An exposed aspartate, set in a loop just beyond a helix, marks the binding site on this guanylate kinase from the Parcubacteria group. The design facing it is a minibinder of 63 residues.

The target sequence is MSKRQPKVFVISGPSRAGKDAITSGLLRKRSLNLAKVVTATSRPRRNDEVEGKHYYFLTPEEFKNKIDEGYFLEWAILRGGKYFGTPIEEFDRICARNKNVIMNIDVQGAKRLSRLRDDLVKIFIKPDSFDHVEKRMHEAGFGASEIKARLADAKRELGEAKNYDYTVVNYEGRLDETIAAVAEIIKKETNL

The starting binder is MEVYEAKGAVVIARKRGPKSPEERIEMARELLEILLEYLRTGKGTPAFKIFLARQIISELSAI

Computed backbone of the complex, before any changes:
């Protein structure tokens, strides 16, 4: 249907798969005609972040109340108890711009969104190696039990890849190739 | 399922078929139950209720 519904791309995958860097790279490719949906979070704003650009920053209480009020199109709870979600009015606002839409969201949120719509182009970013992920966790000083829990989360999240239209492997040191591959998928799906 | 290289990256593409009529009915039923709960309790924003109604219509119209 060629209504005012743009093509909606979902970028998801396990934590540390490179989703943010890939999304940023895609947005710089003007020919893709992409607009990013800004999400909300209950984590504290960092000094280099701007309200309404990187996130809408809410307290955990505000976030929970807005979940109950049906404010979010999708939402997720990440490790550490931090909420992330897409305000439905923000999604509608971006869709009204007659641009292709890119959503960078957690697999929990993508699953919730998939229950609500069937017109998504879902792209799963797979890390190149869980051995590399585990090694970096050890180097960052995470304890053995936390690493085990985070790896279990990542393996469970990888199990969601079968529910996606595309899986793209992001090899360490080859980010530009990954971005180019996802760009080719977007061009194919939009006939650019 | 198709596996290929694009721009040096490995891509796995999965056949994307339309939902069956049965799948569309089930999705519409689930969405309707969600909408009815929001209507019964008075919770939810008008925008979200309208979004749910539109999705229900979209699913049923595609049968």
């Amino acid at each position: 249907m060629s209504k005012r519904q743009p093509k909606v791309f979902v970028i998801s995958g396990p934590s540390r798969a490179g989703k943010d860097a890939i999304t940023s790279g895609l947005l710089r490719k003007r020919s893709l005609n992409l607009a990013k949906v800004v999400t909300a979070t209950s984590r504290p704003r960092r000094n280099d972040e701007v309200e309404g650009k990187h996130y809408y920053f809410l307290t955990p209480e505000e976030f929970k109340n807005k979940i109950d009020e049906g404010y979010f199109l999708e939402w997720a709870i990440l490790r550490g108890g931090k909420y992330f979600g897409t305000p439905i009015e923000e999604f509608d606002r971006i869709c009204a711009r007659n641009k292709n839409v890119i959503m960078n969201i957690d697999v929990q949120g993508a699953k919730r969104l998939s229950r609500l719509r069937d017109d998504l182009v879902k792209i799963f970013i797979k890390p190149d190696s869980f051995d590399h992920v585990e090694k970096r966790m050890h180097e960052a000083g995470f304890g053995a039990s936390e690493i085990k829990a985070r790896l279990a989360d990542a393996k469970r999240e990888l199990g969601e890849a079968k529910n996606y239209d595309y899986t793209v492997v992001n090899y360490e040191g080859r980010l530009d190739e990954t971005i180019a591959a996802v760009a080719e998928i977007i061009k194919k799906e939009t006939n650019l | 399922m198709e596996v290929y290289e694009a721009k040096g990256a490995v891509v796995i593409a999965r056949k994307r078929g339309p939902k069956s009529p049965e799948e569309r009915i089930e999705m519409a039923r689930e969405l309707l139950e969600i909408l009815l709960e929001y209507l019964r309790t008075g919770k939810g924003t008008p925008a979200f209720k309208i979004f749910l109604a539109r999705q229900i219509i979209s699913e049923l119209s595609a049968i």

All structures and binding outcomes described here come from computation, and none has been measured.

The aspartate is target Asp118, and binder Lys19, Arg24 and Glu59 gather around it. Nearby, binder residues 10 to 14 pair backbone to backbone with target residues 165 to 169. The binder's two helices lie against a surface that includes target Gly70, Leu73, Ile88 and Leu116. Each variant carries a mutation in the binder and is compared with the parent, meaning the best design so far.

Predicted engagement of the target by the p.Phe48Met variant intensifies greatly. Phe48, in the second helix, rests against target Gly70 and Ile88, and methionine keeps both partners. Contacts appear elsewhere, between binder Thr45 and target Tyr71 and between binder Phe51 and target Arg117. A flexible chain in place of a rigid ring may let these neighbours settle closer. This variant becomes the parent.

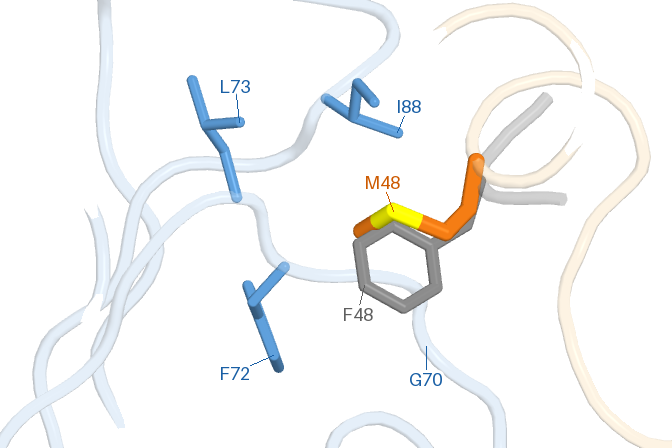
The p.Phe48Met mutation, with the old side chain in gray, the new one in orange, and target Gly70, Phe72, Leu73 and Ile88 in blue. The close-ups each come from a single predicted structure, whose polar contacts are dashed; a bond that most other predictions lack is treated as absent in the text.

The modelled affinity of the p.Ile34Glu variant, set against the parent, comes out far behind. Ile34, in the first helix, only grazes target Arg115 and Leu116. Glutamate forms a salt bridge with target Arg112, and binder Glu30 gains one with target Arg115, while binder Phe51 reaches target Phe91. However, binder Met27 loses its hold on target Leu116 and Arg117. The new ion pairs apparently cannot repay that lost packing.

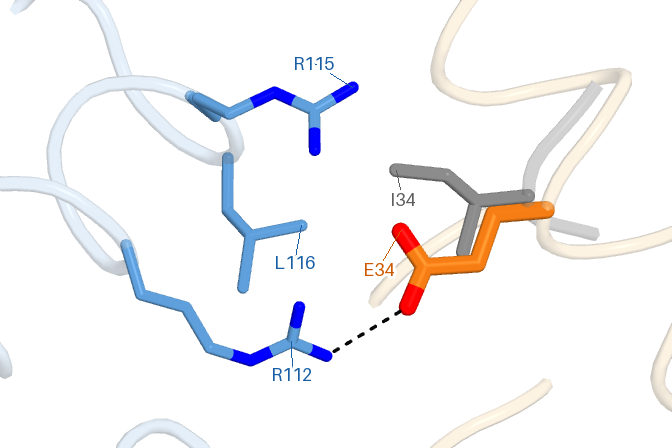
The p.Ile34Glu mutation beside target Arg112, Arg115 and Leu116.

With p.Ala6Leu, affinity for the target is expected to stay about level. Ala6, in the first strand, touches target Ala181, and leucine extends the contact to target Glu184. Extra hydrocarbon against a charged surface residue seems to add little, and the parent keeps alanine.

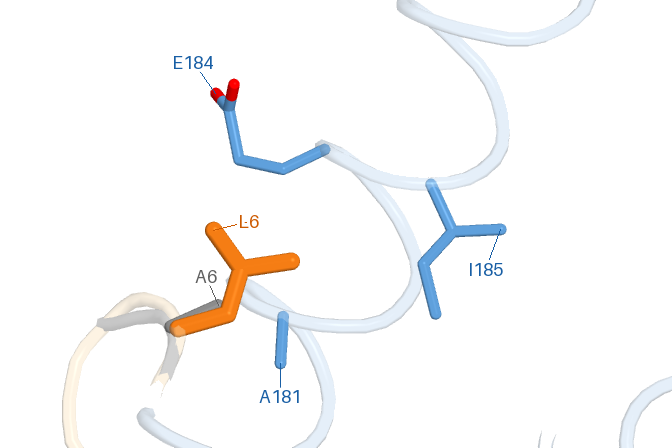
The p.Ala6Leu mutation beside target Ala181, Glu184 and Ile185.

Computed engagement by the p.Ala47Ser variant persists essentially unchanged. Ala47, in the second helix, lies just within reach of target Ile88 and Glu89. Serine makes a hydrogen bond to that glutamate, but both groups could otherwise bond to water, so the net gain is plausibly small. The mutation is not kept.

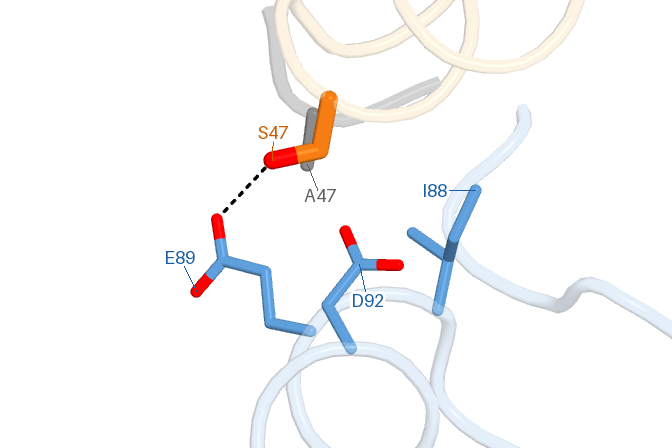
The p.Ala47Ser mutation near target Ile88, Glu89 and Asp92.

In predicted affinity, the p.Lys19His variant falls far behind the parent. Lys19, in the loop before the first helix, lies against target Asp118 and forms a salt bridge with it. With histidine, the binder cannot be placed reliably on the target, so there are no new contacts to read. A short, stiff ring may be unable to follow the path of the lysine chain.

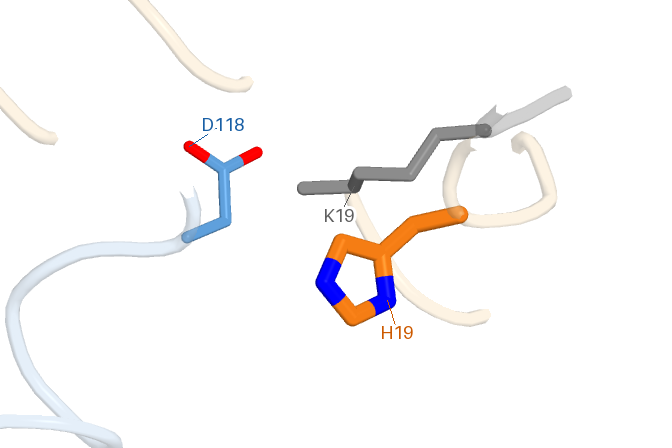
The p.Lys19His mutation with target Asp118.

If p.Lys19Glu is introduced instead, affinity is expected to decrease sharply. Again no dependable arrangement of the complex emerges. Glutamate would put a negative charge where lysine meets target Asp118, making repulsion a reasonable inference. The parent retains Lys19.

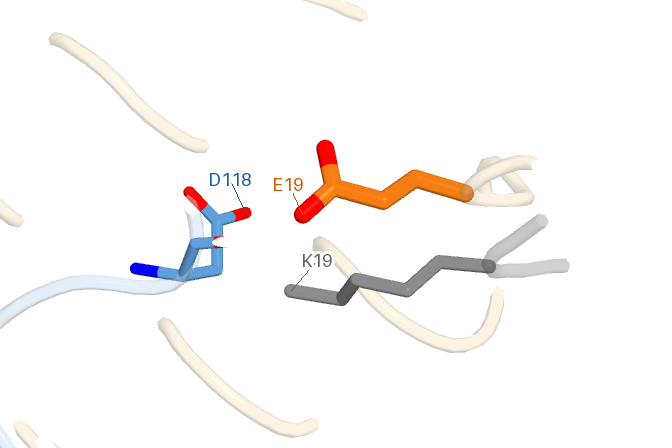
The p.Lys19Glu mutation with target Asp118.

Modelled engagement by the p.Gly8Trp variant wanes severely. Gly8, in the loop between the binder's strands, makes a backbone hydrogen bond to target Arg174. Tryptophan instead bonds to the backbone of target Glu177 and leans on Glu177 and Ala180, while binder Lys7 loses contact with target Ala180 and Ala181. The bulky ring probably displaces a turn that glycine allows to sit close.

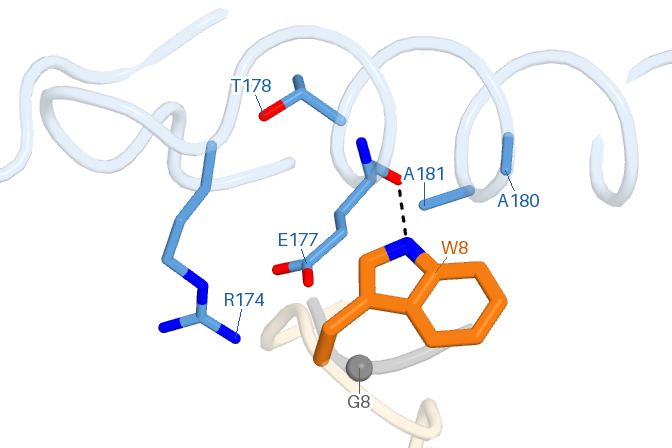
The p.Gly8Trp mutation among target Arg174, Glu177, Thr178, Ala180 and Ala181.

The computed affinity of the p.Val11Gln variant comes out behind that of the parent. Val11, in the second strand, sits against target Val168, whereas glutamine merely brushes target Lys126 and Thr167. The adjacent loop also suffers, as binder Lys7 leaves target Ala180 and Ala181 and binder Gly8 loses its bond to target Arg174. Valine, being hydrophobic and well suited to strands, likely steadies this whole segment.

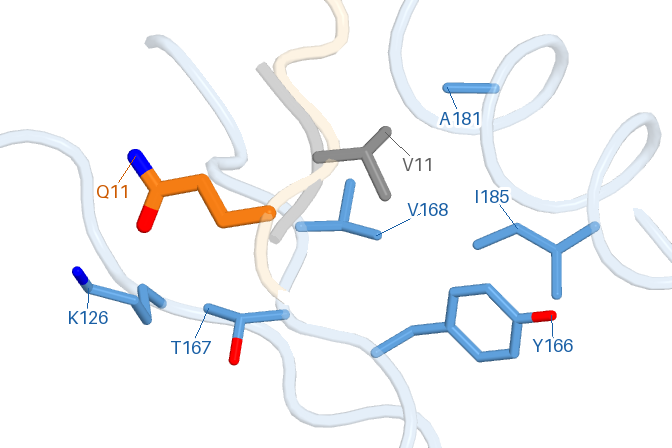
The p.Val11Gln mutation with target Lys126, Tyr166, Thr167, Val168, Ala181 and Ile185.

In the case of p.Lys19Met, predicted affinity stays roughly where it is. Methionine still lies along target Asp118, although it cannot form the salt bridge. Taken with the histidine and glutamate results, this suggests that the position needs a long, flexible chain free of negative charge, and that the positive charge is dispensable. Lysine remains in the parent.

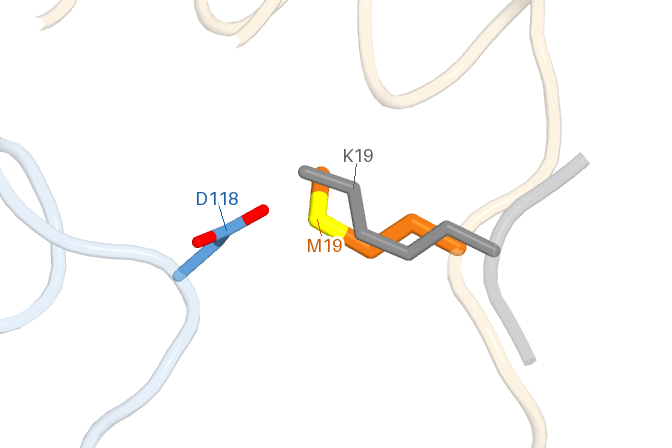
The p.Lys19Met mutation with target Asp118.

Engagement by the p.Arg29Lys variant is predicted to persist much as before. Neither residue at this position in the first helix makes lasting contact with the target, and the exchange preserves the charge. The mutation is not carried forward.

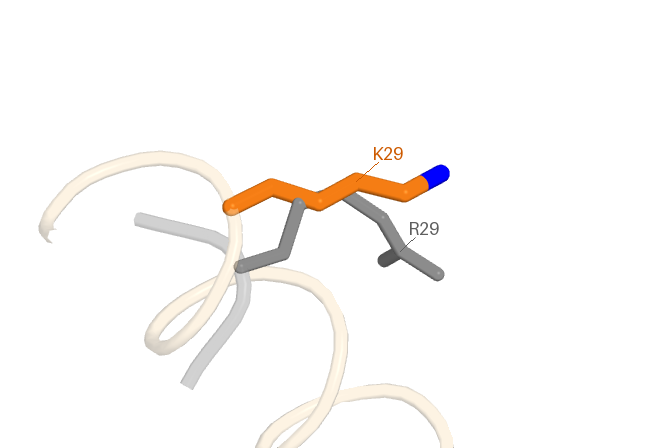
The p.Arg29Lys mutation, with no target residue close enough to be drawn.

Set against the parent, the p.Leu31Phe variant comes out far behind in modelled affinity. Leu31, in the first helix, nestles against target Leu116, but with phenylalanine the binder finds no convincing placement. Since both side chains are hydrophobic, shape is the likely difficulty, with the broad ring perhaps crowding a space that fits leucine.

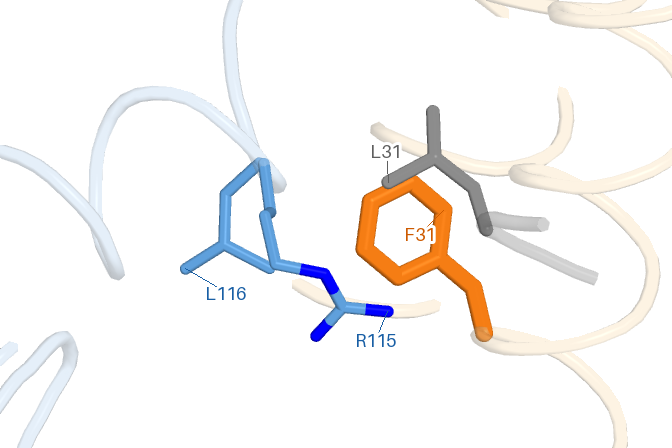
The p.Leu31Phe mutation beside target Arg115 and Leu116.

With p.Val10Leu, affinity is expected to hold about steady. Val10, in the second strand, shares a backbone hydrogen bond with target Val169 and touches target Val169 and Tyr171. Leucine gives up the tyrosine contact but preserves the rest, which suggests that strand pairing matters more here than the exact side chain. The parent keeps valine.

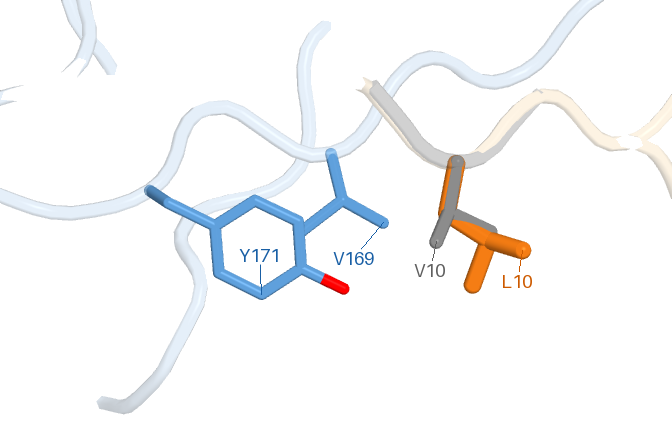
The p.Val10Leu mutation beside target Val169 and Tyr171.

Predicted engagement by the p.Gln55Asp variant wanes drastically. Gln55, in the second helix, bonds to the backbone of target Leu116 in the starting design, though in the parent it only skims target Leu116 and Arg117. Aspartate leaves the binder's position uncertain. Such light contacts do not explain so large a loss, but an acid may be costly near backbone carbonyls and target Asp118.

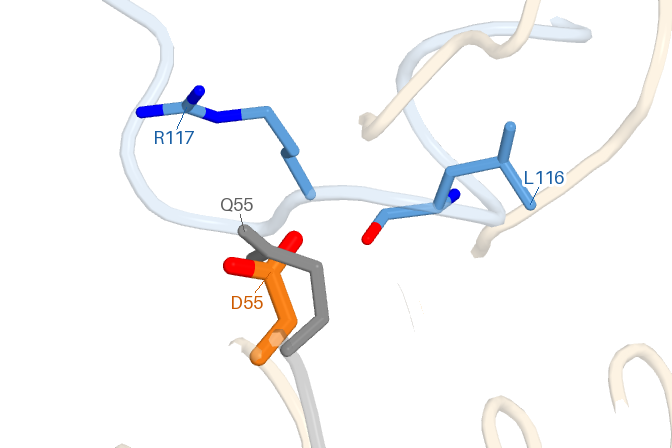
The p.Gln55Asp variant laid onto the parent's pose, with target Leu116 and Arg117.

The computed affinity of the p.Ala47Met variant trails that of the parent. Where alanine hardly reaches the target, methionine presses on target Ile88, Glu89 and Asp92, so the design fares worse despite fuller contact. Given that serine is tolerated, this position probably prefers a small residue that leaves the target's carboxylates open to water.

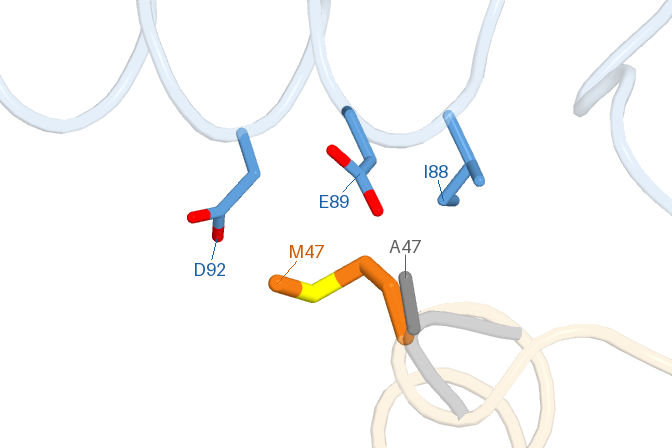
The p.Ala47Met mutation near target Ile88, Glu89 and Asp92.

If p.Tyr38Ser is introduced, affinity is predicted to decrease. Tyr38 reaches from the first helix to cover target Gly70, while serine makes no sustained contact. Binder Thr45 also parts from target Tyr71. A glycine leaves its backbone accessible to a flat ring, and that contact may help seat the neighbouring binder loop. Tyrosine stays.

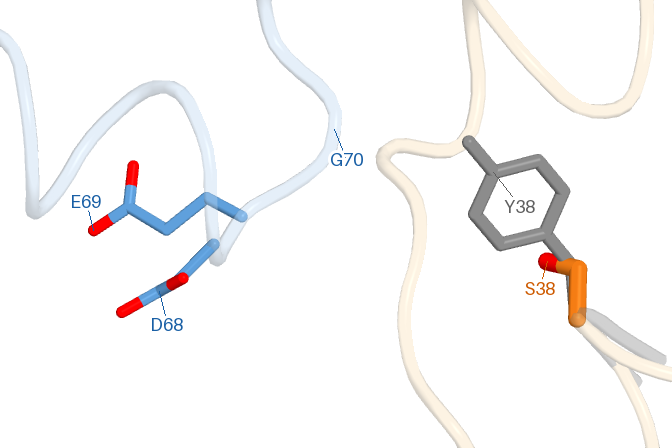
The p.Tyr38Ser mutation with target Asp68, Glu69 and Gly70.

Modelled engagement by the p.Thr45Ile variant weakens greatly. Thr45, in the loop between the helices, forms a backbone hydrogen bond with target Glu69 and rests on target Tyr71. The isoleucine variant yields no trustworthy bound structure. Its backbone could in principle make the same bond, so the loop may depend on threonine's hydroxyl or its smaller size.

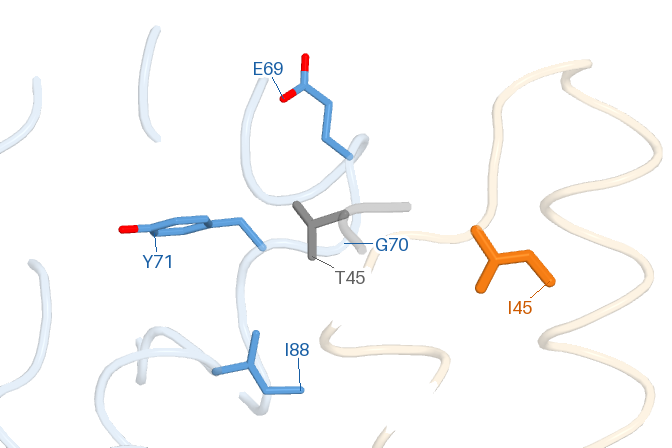
The p.Thr45Ile variant laid onto the parent's pose, with target Glu69, Gly70, Tyr71 and Ile88.

The predicted affinity of the p.Lys7His variant comes out about even with the parent. Lys7, in the loop between the strands, stretches across target Ala180, Ala181 and Glu184. Histidine trades the Ala181 contact for a hydrogen bond to Glu184. Gain and loss appear to cancel, and lysine is retained.

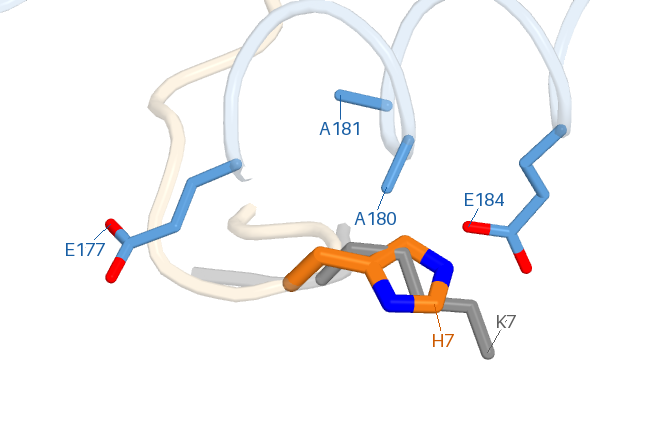
The p.Lys7His mutation beside target Glu177, Ala180, Ala181 and Glu184.

With p.Glu59Gln, affinity for the target is expected to increase. Glu59, in the second helix, holds a negative charge close to target Asp118. Glutamine has nearly the same shape but is neutral, and its amide forms a hydrogen bond with the aspartate. Replacing repulsion with attraction is the likely benefit. Binder Lys19 loses its salt bridge to the same aspartate, a loss that p.Lys19Met has already suggested is affordable. This variant becomes the parent.

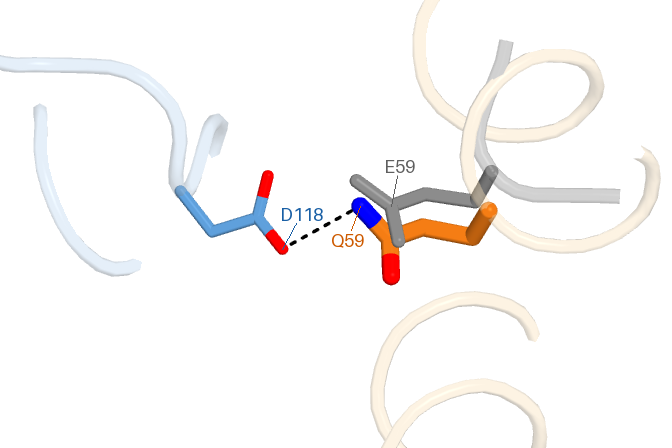
The p.Glu59Gln mutation with target Asp118.

The best design overall is p.Phe48Met/p.Glu59Gln. It is predicted to bind far better than the starting binder, and its interface is modelled with confidence.

Its sequence is MEVYEAKGAVVIARKRGPKSPEERIEMARELLEILLEYLRTGKGTPAMKIFLARQIISQLSAI

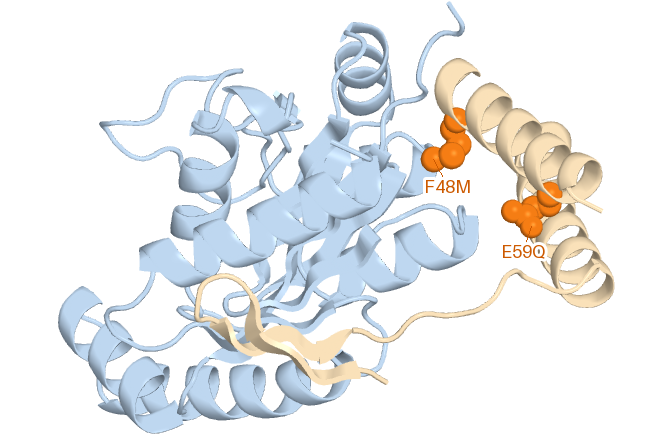
The whole final complex, with the target in pale blue, the binder in pale orange, and the side chains changed by p.Phe48Met/p.Glu59Gln as orange spheres.

The predictions favor a binder that pairs a strand with target residues 165 to 169, with a hydrophobic valine at binder position 11 and a glycine at position 8 in the preceding turn. On the helices they favor flexible Met48 against target Ile88, aliphatic Leu31 against target Leu116 and aromatic Tyr38 over target Gly70, with binder Met27 and Phe51 completing the packing. The binder does well to keep Ile34, Thr45 and a small residue at position 47. Around target Asp118, the preferred binder residues are neutral glutamines at 55 and 59 and a long, flexible lysine or methionine at 19, while Arg24 supplies a salt bridge.

Binder positions 6, 7, 10 and 29 accept the substitutions tried without clear benefit. The predictions disfavor acids at 19, 34, 55 and 59, rings at 8, 19 and 31, and added bulk at 45 and 47. They also weigh against new contacts that come at the expense of existing packing on target Leu116 or on the target helix bearing Ala180 and Ala181.